# Nanobody mutations against a putative KH-domain RNA-binding protein

The target, a putative RNA-binding protein containing a KH domain, possibly a ribosomal protein: MSLTPTQRRYLRTLTHDLRPVILLGAKGATDAVAKELGNALDQHELVKIRLSGGDKDERQAQIDFLIAGTGAESIQQIGHVVVLFRRNNDDPKLALPR

The starting nanobody, numbered sequentially like the target: QVQLVEYGGGSVQAGGYLRLSCVASGSISSFAAMGWYRQAPGKERELVASILSSGSTFYADSVKGRFTISRDNAKNTVYLQMNSLKPEDTAVYYCAALKPGYGLDFYWGQGTQVTVSS

Predicted structure:
Amino acid sequence: MSLTPTQRRYLRTLTHDLRPVILLGAKGATDAVAKELGNALDQHELVKIRLSGGDKDERQAQIDFLIAGTGAESIQQIGHVVVLFRRNNDDPKLALPR
Amino acid sequence: QVQLVEYGGGSVQAGGYLRLSCVASGSISSFAAMGWYRQAPGKERELVASILSSGSTFYADSVKGRFTISRDNAKNTVYLQMNSLKPEDTAVYYCAALKPGYGLDFYWGQGTQVTVSS
């Protein structure tokens, strides 16, 4: 089930207080990183990732790959940082507005 | 361990007001956010209002213009001023605190009952 606009707005208010849980290296977004991201999403639901260098197209490709590999939603992208969200329906972690 | 204790619940008639307070056992400036959630019988817990460490606030649409969240760091206390109360505001109100980090961890108070009679 996708996030409501109110839920997205709330999540954006929290992104400043996240530390990156994953830092992409020279290899960029790999299957191993997507697996690591899946585990982080299960644990936290809302996670921050530092993307590897490159231009905007390369950074977007990294994001697209990770979204495809995890089913996460993008909440915010600023520079080399993206914040992704995936609900843990079995064990919800964050209390979201309606 | 974070402990949160709510005060100020009670019964009032529609159109009335209440002020809730939440006292934290530690410094509230160390949290990413503090806020108030509420849960009516048979319903899911929902966000009412949140105040970030920056001082920025977030309100549910259903309470905008009627409720005000504020904080007093010296007293380690967060307040919810509830004006123009309606029967649909009847719920248990919970204080919450969010710790910053690689994820955001919620800590909850025990709740305080608010009942608004028509």

All structures and binding effects here are computed predictions that experiments would have to confirm.

## F106E

What happens when F106E puts a charge into the nanobody's CDR3? The mutant is level with the starting design, which remains the current lead. The phenylalanine packs on target L94 and A95, while glutamate keeps L94 and hydrogen-bonds to the A95 backbone. That bond may offset contacts lost elsewhere with target D17 and P20.

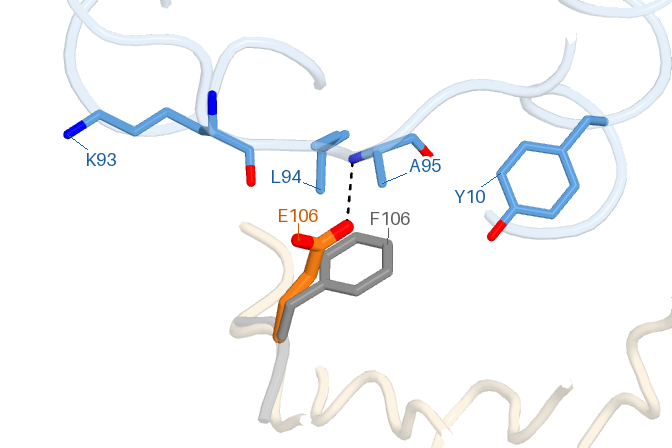
F106E beside target Y10, K93, L94 and A95, with the old side chain gray, the new one orange and target residues blue. In every panel, a dashed line is a polar contact in that particular model; the discussion ignores those that don't recur across predictions.

## L52I+L104H

How does the nanobody take L52I in CDR2 together with L104H in CDR3? By the score this mutant is superior, and it becomes the current lead. Isoleucine rests on target T13 just as leucine does. Histidine preserves the packing on target L14 and L18, reaches D17 and hydrogen-bonds to the L14 backbone. Binder S53 gains a hydrogen bond to target D17 as binder G101 loses one. The added polar contacts may help, though neither mutation is tested alone.

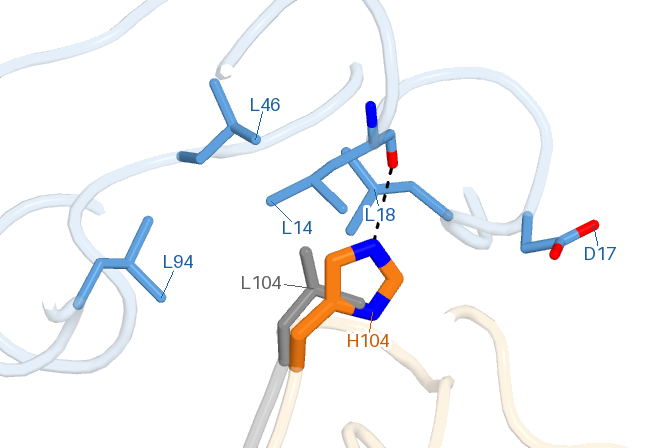
L104H among target L14, D17, L18, L46 and L94.

## A32S

Does the hydroxyl that A32S adds to CDR1 matter? The mutant is superior by the score and takes over as the current lead. Both side chains pack on target D17. Elsewhere, binder Y102 picks up target H44, while binder H104 slips off D17. A polar group plausibly suits an aspartate neighbor, but serine makes no new hydrogen bond, so the cause is uncertain.

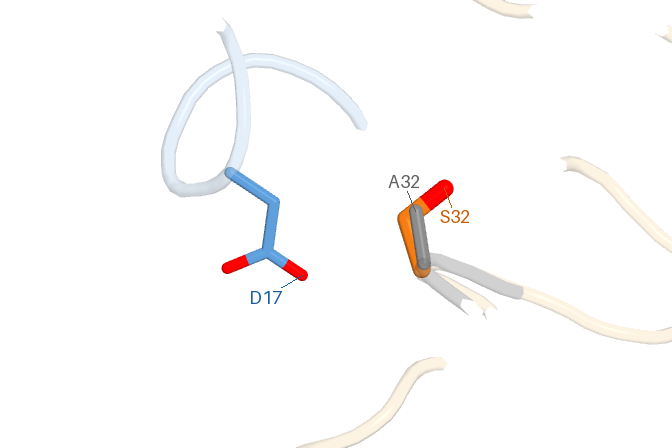
A32S next to target D17.

## F106Y

And if F106Y adds a hydroxyl in CDR3? The score rates this mutant far inferior to the current lead. Tyrosine hydrogen-bonds to target Y10 but gives up phenylalanine's packing on L94 and A95. Binder P100 also leaves target D17, and binder Y102 loses packing on target R19 and P20. In this background, new hydrogen bonds, including others to target T6 and H44, apparently cannot repay the lost packing.

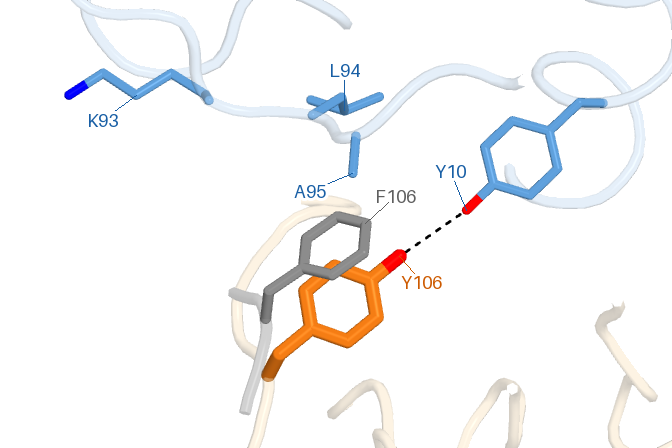
F106Y with target Y10, K93, L94 and A95.

## Y59F+P100A

What comes of pairing Y59F in CDR2 with P100A in CDR3? The score scarcely moves, and the current lead stays. Either ring at binder position 59 only grazes target R9, and alanine packs on target D17 as proline does. Binder Y102 lets go of target H44, which suggests that this contact and the proline ring are both dispensable here.

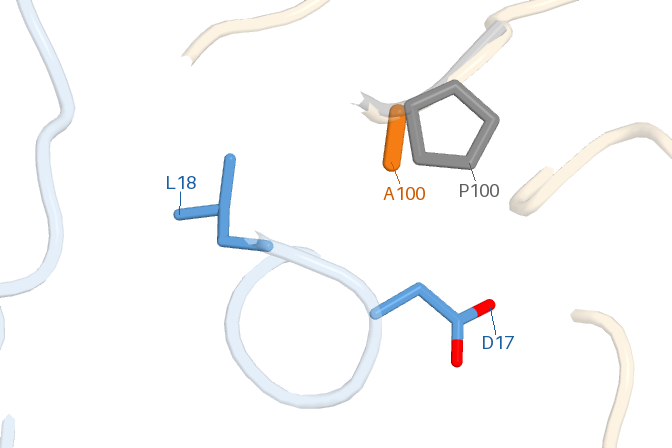
P100A near target D17 and L18.

## F58Y+P100S+G101N+Y102R

How does F58Y in CDR2 fare alongside P100S+G101N+Y102R in CDR3? The result is far inferior by the score, and no reliable complex is predicted. In the current lead, F58 lies against target T6, R9, Y10 and P97. Binder P100 packs on target D17, G101 bonds backbone to backbone with target R19, and Y102 covers target R19, P20, V21 and H44. An arginine beside R19 could be repelled, but the four mutations cannot be separated.

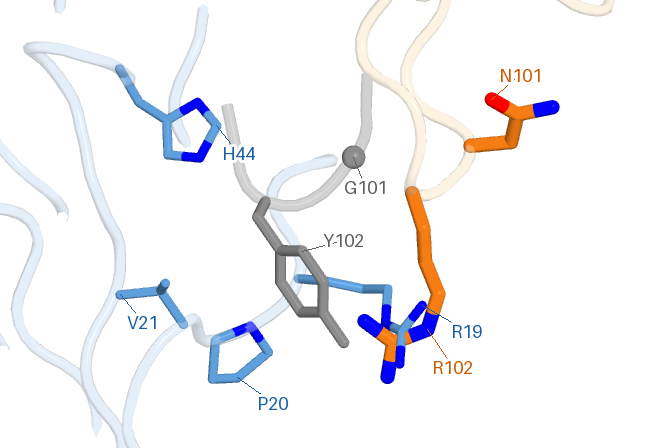
Y102R and G101N, laid onto the earlier design's pose, with target R19, P20, V21 and H44.

## P100L

What does P100L do on its own? It leaves the mutant far inferior by the score, with no dependable binding pose. Proline sits against target D17, and alanine can fill the same role. The likely problem is therefore leucine's greasy bulk beside a charged residue, more than the loss of proline's rigidity.

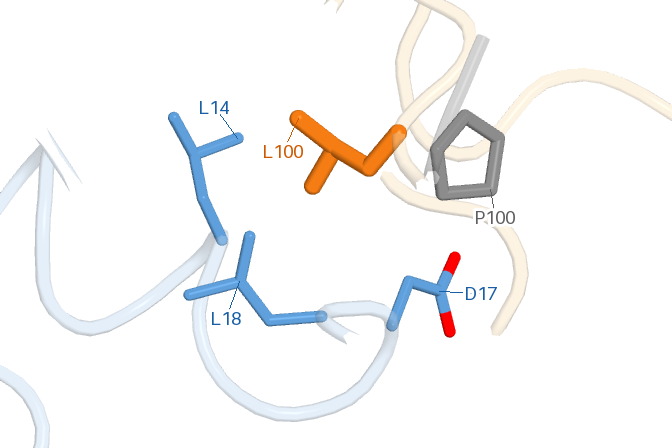
P100L beside target L14, D17 and L18.

## H104F

Suppose H104F exchanges one CDR3 ring for another: what follows? This mutant is inferior to the current lead by the score. Phenylalanine still packs on target L14 and L18 but cannot make histidine's hydrogen bond to the L14 backbone. Binder S32 gains a bond to target D17, and binder Y102 loses target H44. The larger ring may simply offer no extra packing in return for the missing bond.

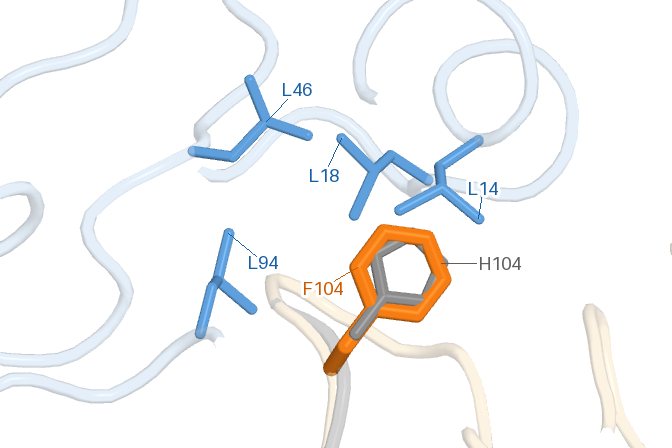
H104F among target L14, L18, L46 and L94.

## S32R+F106N

Where does S32R in CDR1, combined with F106N in CDR3, leave the design? It comes out far inferior by the score, and its placement on the target is uncertain. Serine packs on target D17, and phenylalanine on target L94 and A95. Arginine complements the aspartate's charge but may be too long, while asparagine offers little nonpolar surface. Either could be responsible.

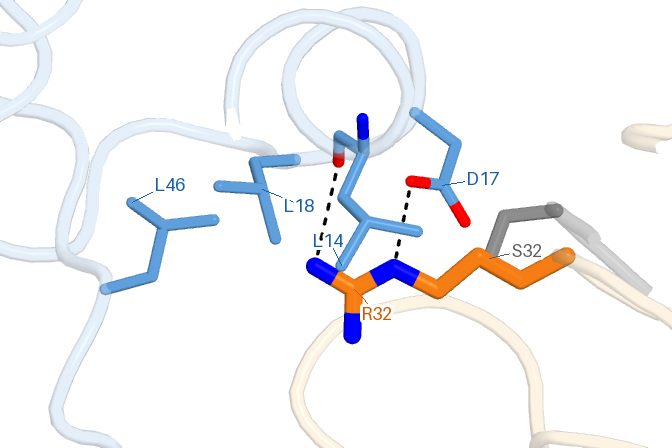
S32R with target L14, D17, L18 and L46.

## L98I+Y102W

What is the effect of L98I+Y102W, both in CDR3? By the score the mutant is far inferior, and it finds no convincing pose. In the current lead, L98 packs on target L14, while Y102 hydrogen-bonds to target R19 and lies along its loop. Isoleucine branches closer to the backbone and tryptophan is larger, so shape may matter at one or both sites.

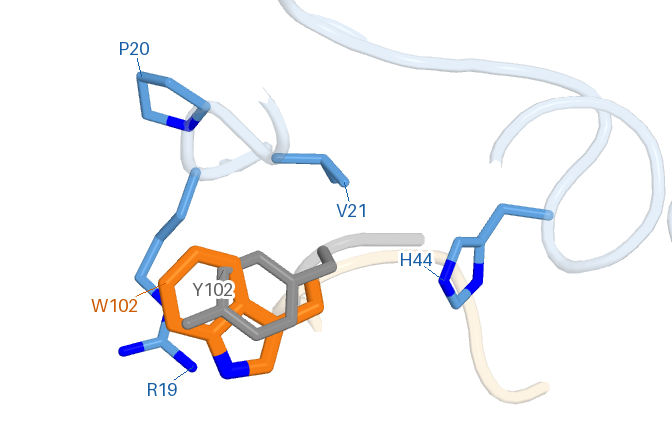
Y102W against target R19, P20, V21 and H44.

## S50V+F58P

How does CDR2 respond to S50V+F58P? The pair is far inferior by the score, without a trustworthy model of the complex. Binder S50 only brushes target Y10, whereas binder F58 spans target T6, R9, Y10 and P97. Proline removes that broad ring and could distort the strand, making it the likelier cause, though valine may contribute.

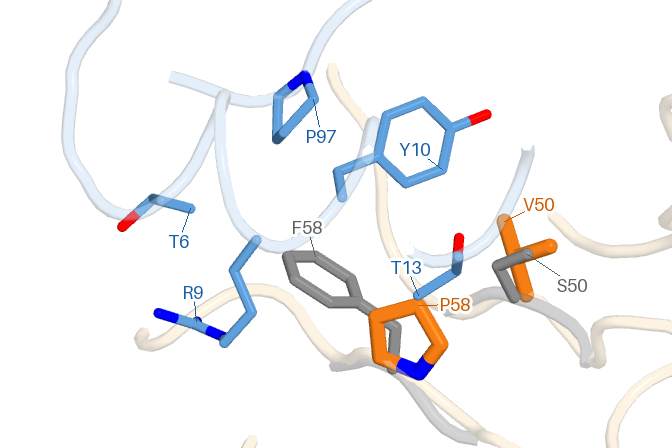
F58P and S50V, laid onto the earlier design's pose, with target T6, R9, Y10, T13 and P97.

## S32N+I52F+P100A+F106W

What if S32N+I52F+P100A+F106W alters all three CDRs? The score places this mutant far inferior to the current lead. Asparagine adds a hydrogen bond to target D17, F52 stays on target T13, and A100 stays on D17. Tryptophan keeps target L94 but loses A95. Binder Y37 loses its bond to the A95 backbone, binder F58 leaves target T6, and binder L98 leaves target L14. The bigger rings may be prying the surfaces apart.

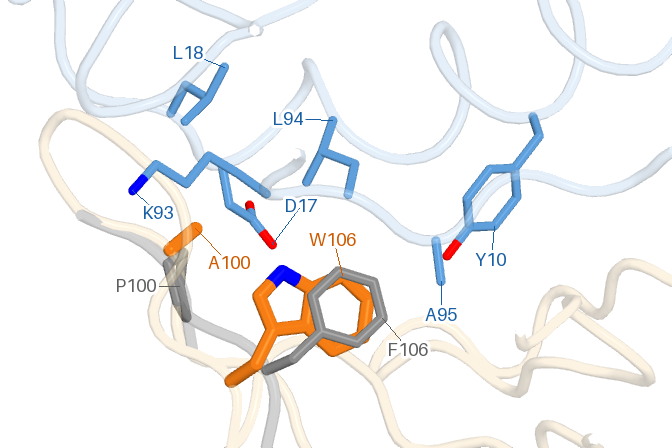
F106W and P100A with target Y10, D17, L18, K93, L94 and A95.

## F58Y

What does F58Y do without other mutations? Alone, it is far inferior by the score. Tyrosine holds on to target T6 and P97 but loses phenylalanine's packing on R9 and Y10. The hydrogen bond from binder Y37 to target Y10 goes too, as does the contact between binder Y102 and target H44. This site seems to fit a plain phenyl ring closely, with little tolerance for a hydroxyl.

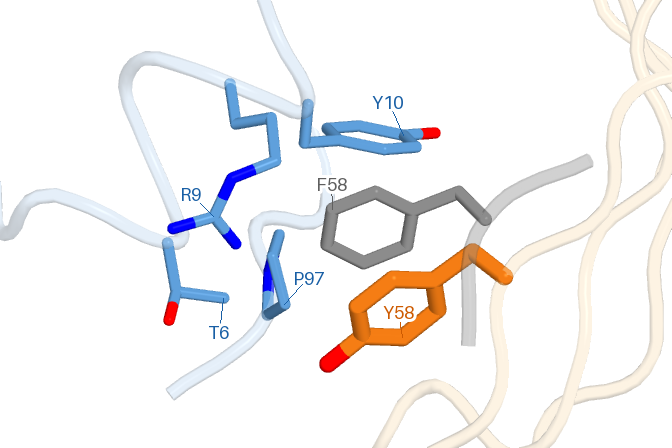
F58Y among target T6, R9, Y10 and P97.

## S32N+I52L+H104L+F106Y

What results from S32N+I52L+H104L+F106Y, which restores two original leucines? The mutant is superior by the score and becomes the current lead. N32 only skims target L14 and D17, and L52 skims T13. L104 gives up histidine's hydrogen bond but packs on target L94 as well as L14 and L18. Y106 keeps target L94 and trades packing on A95 for a hydrogen bond to its backbone.

The framework shifts too. Binder E44 forms a salt bridge with target R87, and binder L47 bonds backbone to backbone with target L96. These gains may outweigh lost contacts with target A95 and H44 and the approach of binder K43 to the like-charged target R98. Since F106Y alone is far inferior in the previous lead, its effect appears to depend on the accompanying mutations.

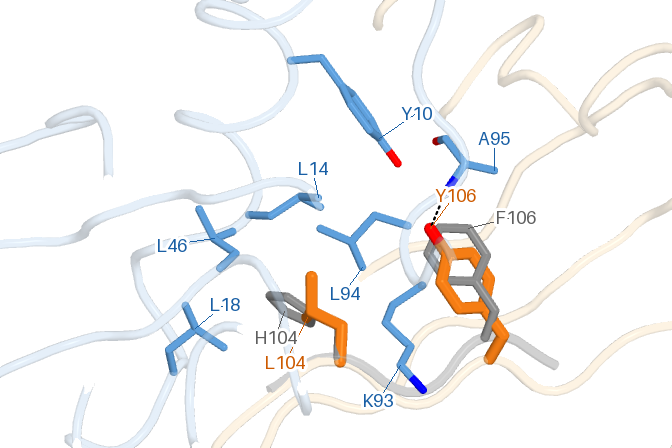
H104L and F106Y with target Y10, L14, L18, L46, K93, L94 and A95.

## F58L+Y106R

How do F58L in CDR2 and Y106R in CDR3 compare with the two aromatic residues? Together they are far inferior by the score. Leucine retains only target Y10, dropping T6, R9 and P97. Arginine leaves target L94 and A95 to pack on K93 and bond to its backbone. Both sites surrender their original packing, which probably costs more than is saved by separating binder K43 from target R98.

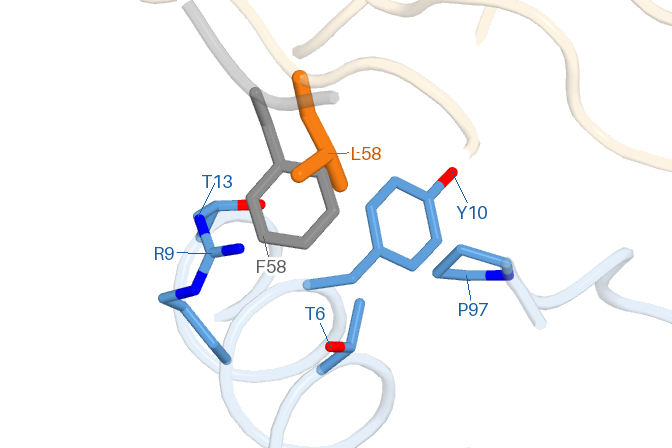
F58L near target T6, R9, Y10, T13 and P97.

## G101S+L104P

What does G101S+L104P do to CDR3? The mutant is inferior by the score, so the current lead stands. Serine preserves glycine's backbone bond to target R19. Proline keeps target L18 and L94 but loses L14, as does binder L98. Uncovering that leucine is a plausible cost, even though binder Y102 regains target H44.

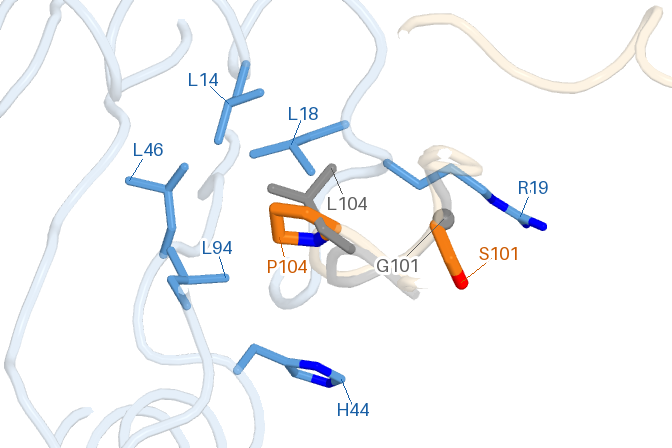
L104P and G101S with target L14, L18, R19, H44, L46 and L94.

## L98S+G101Q

And what of L98S+G101Q in the same loop? The score marks it far inferior, and no credible pose emerges. Serine is probably too small and polar to replace leucine against target L14. Glutamine could crowd the spot where glycine bonds to the backbone of target R19, but the blame cannot be divided.

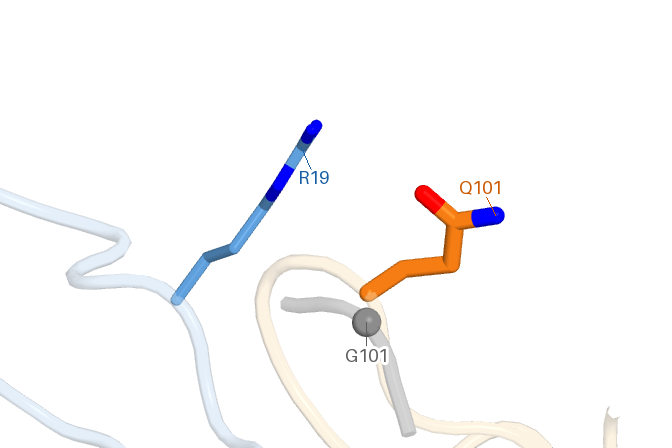
G101Q beside target R19.

## The resulting design

The best design overall comes from S32N+I52L+H104L+F106Y. It differs from the start only by A32N+F106Y, yet is far superior by the score, with a confidently predicted interface.

Its sequence: QVQLVEYGGGSVQAGGYLRLSCVASGSISSFNAMGWYRQAPGKERELVASILSSGSTFYADSVKGRFTISRDNAKNTVYLQMNSLKPEDTAVYYCAALKPGYGLDYYWGQGTQVTVSS

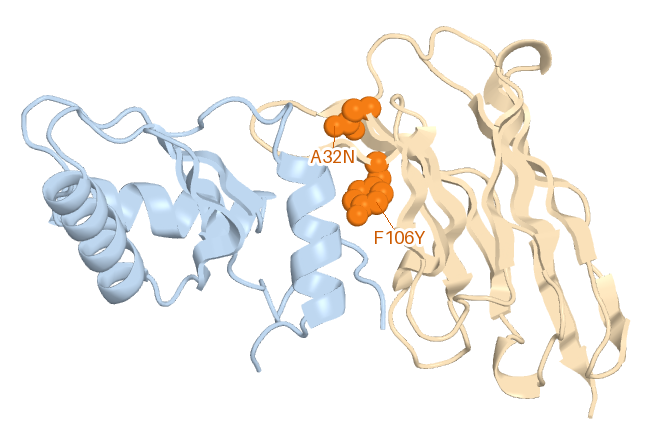
The whole final complex, with the target pale blue, the binder pale orange and side chains that differ from the start as orange spheres.

## What this target wants from a binder

The predictions favor phenylalanine at binder position 58, spanning target T6, R9, Y10 and P97. In CDR3 they favor leucine at 98 and 104 to cover target L14, L18 and L94, with histidine at 104 workable in another background. Binder G101 and Y102 hold the target loop from R19 to V21. Position 106 suits a side chain that stays on target L94 and engages A95, which tyrosine does only in some contexts.

Facing target D17, the predictions favor compact residues: serine or asparagine at binder position 32, and proline or alanine at 100. The framework contributes as well, with binder Y37 on target A95, E44 paired with target R87, L47 against target Y10, L96 and P97, and D61 bonded to target T6.

They argue against replacing binder F58, even with tyrosine, against leucine at binder position 100, and against combinations that replace binder L98 or Y102. New hydrogen bonds are predicted to be a poor bargain when several packing contacts are lost to make them.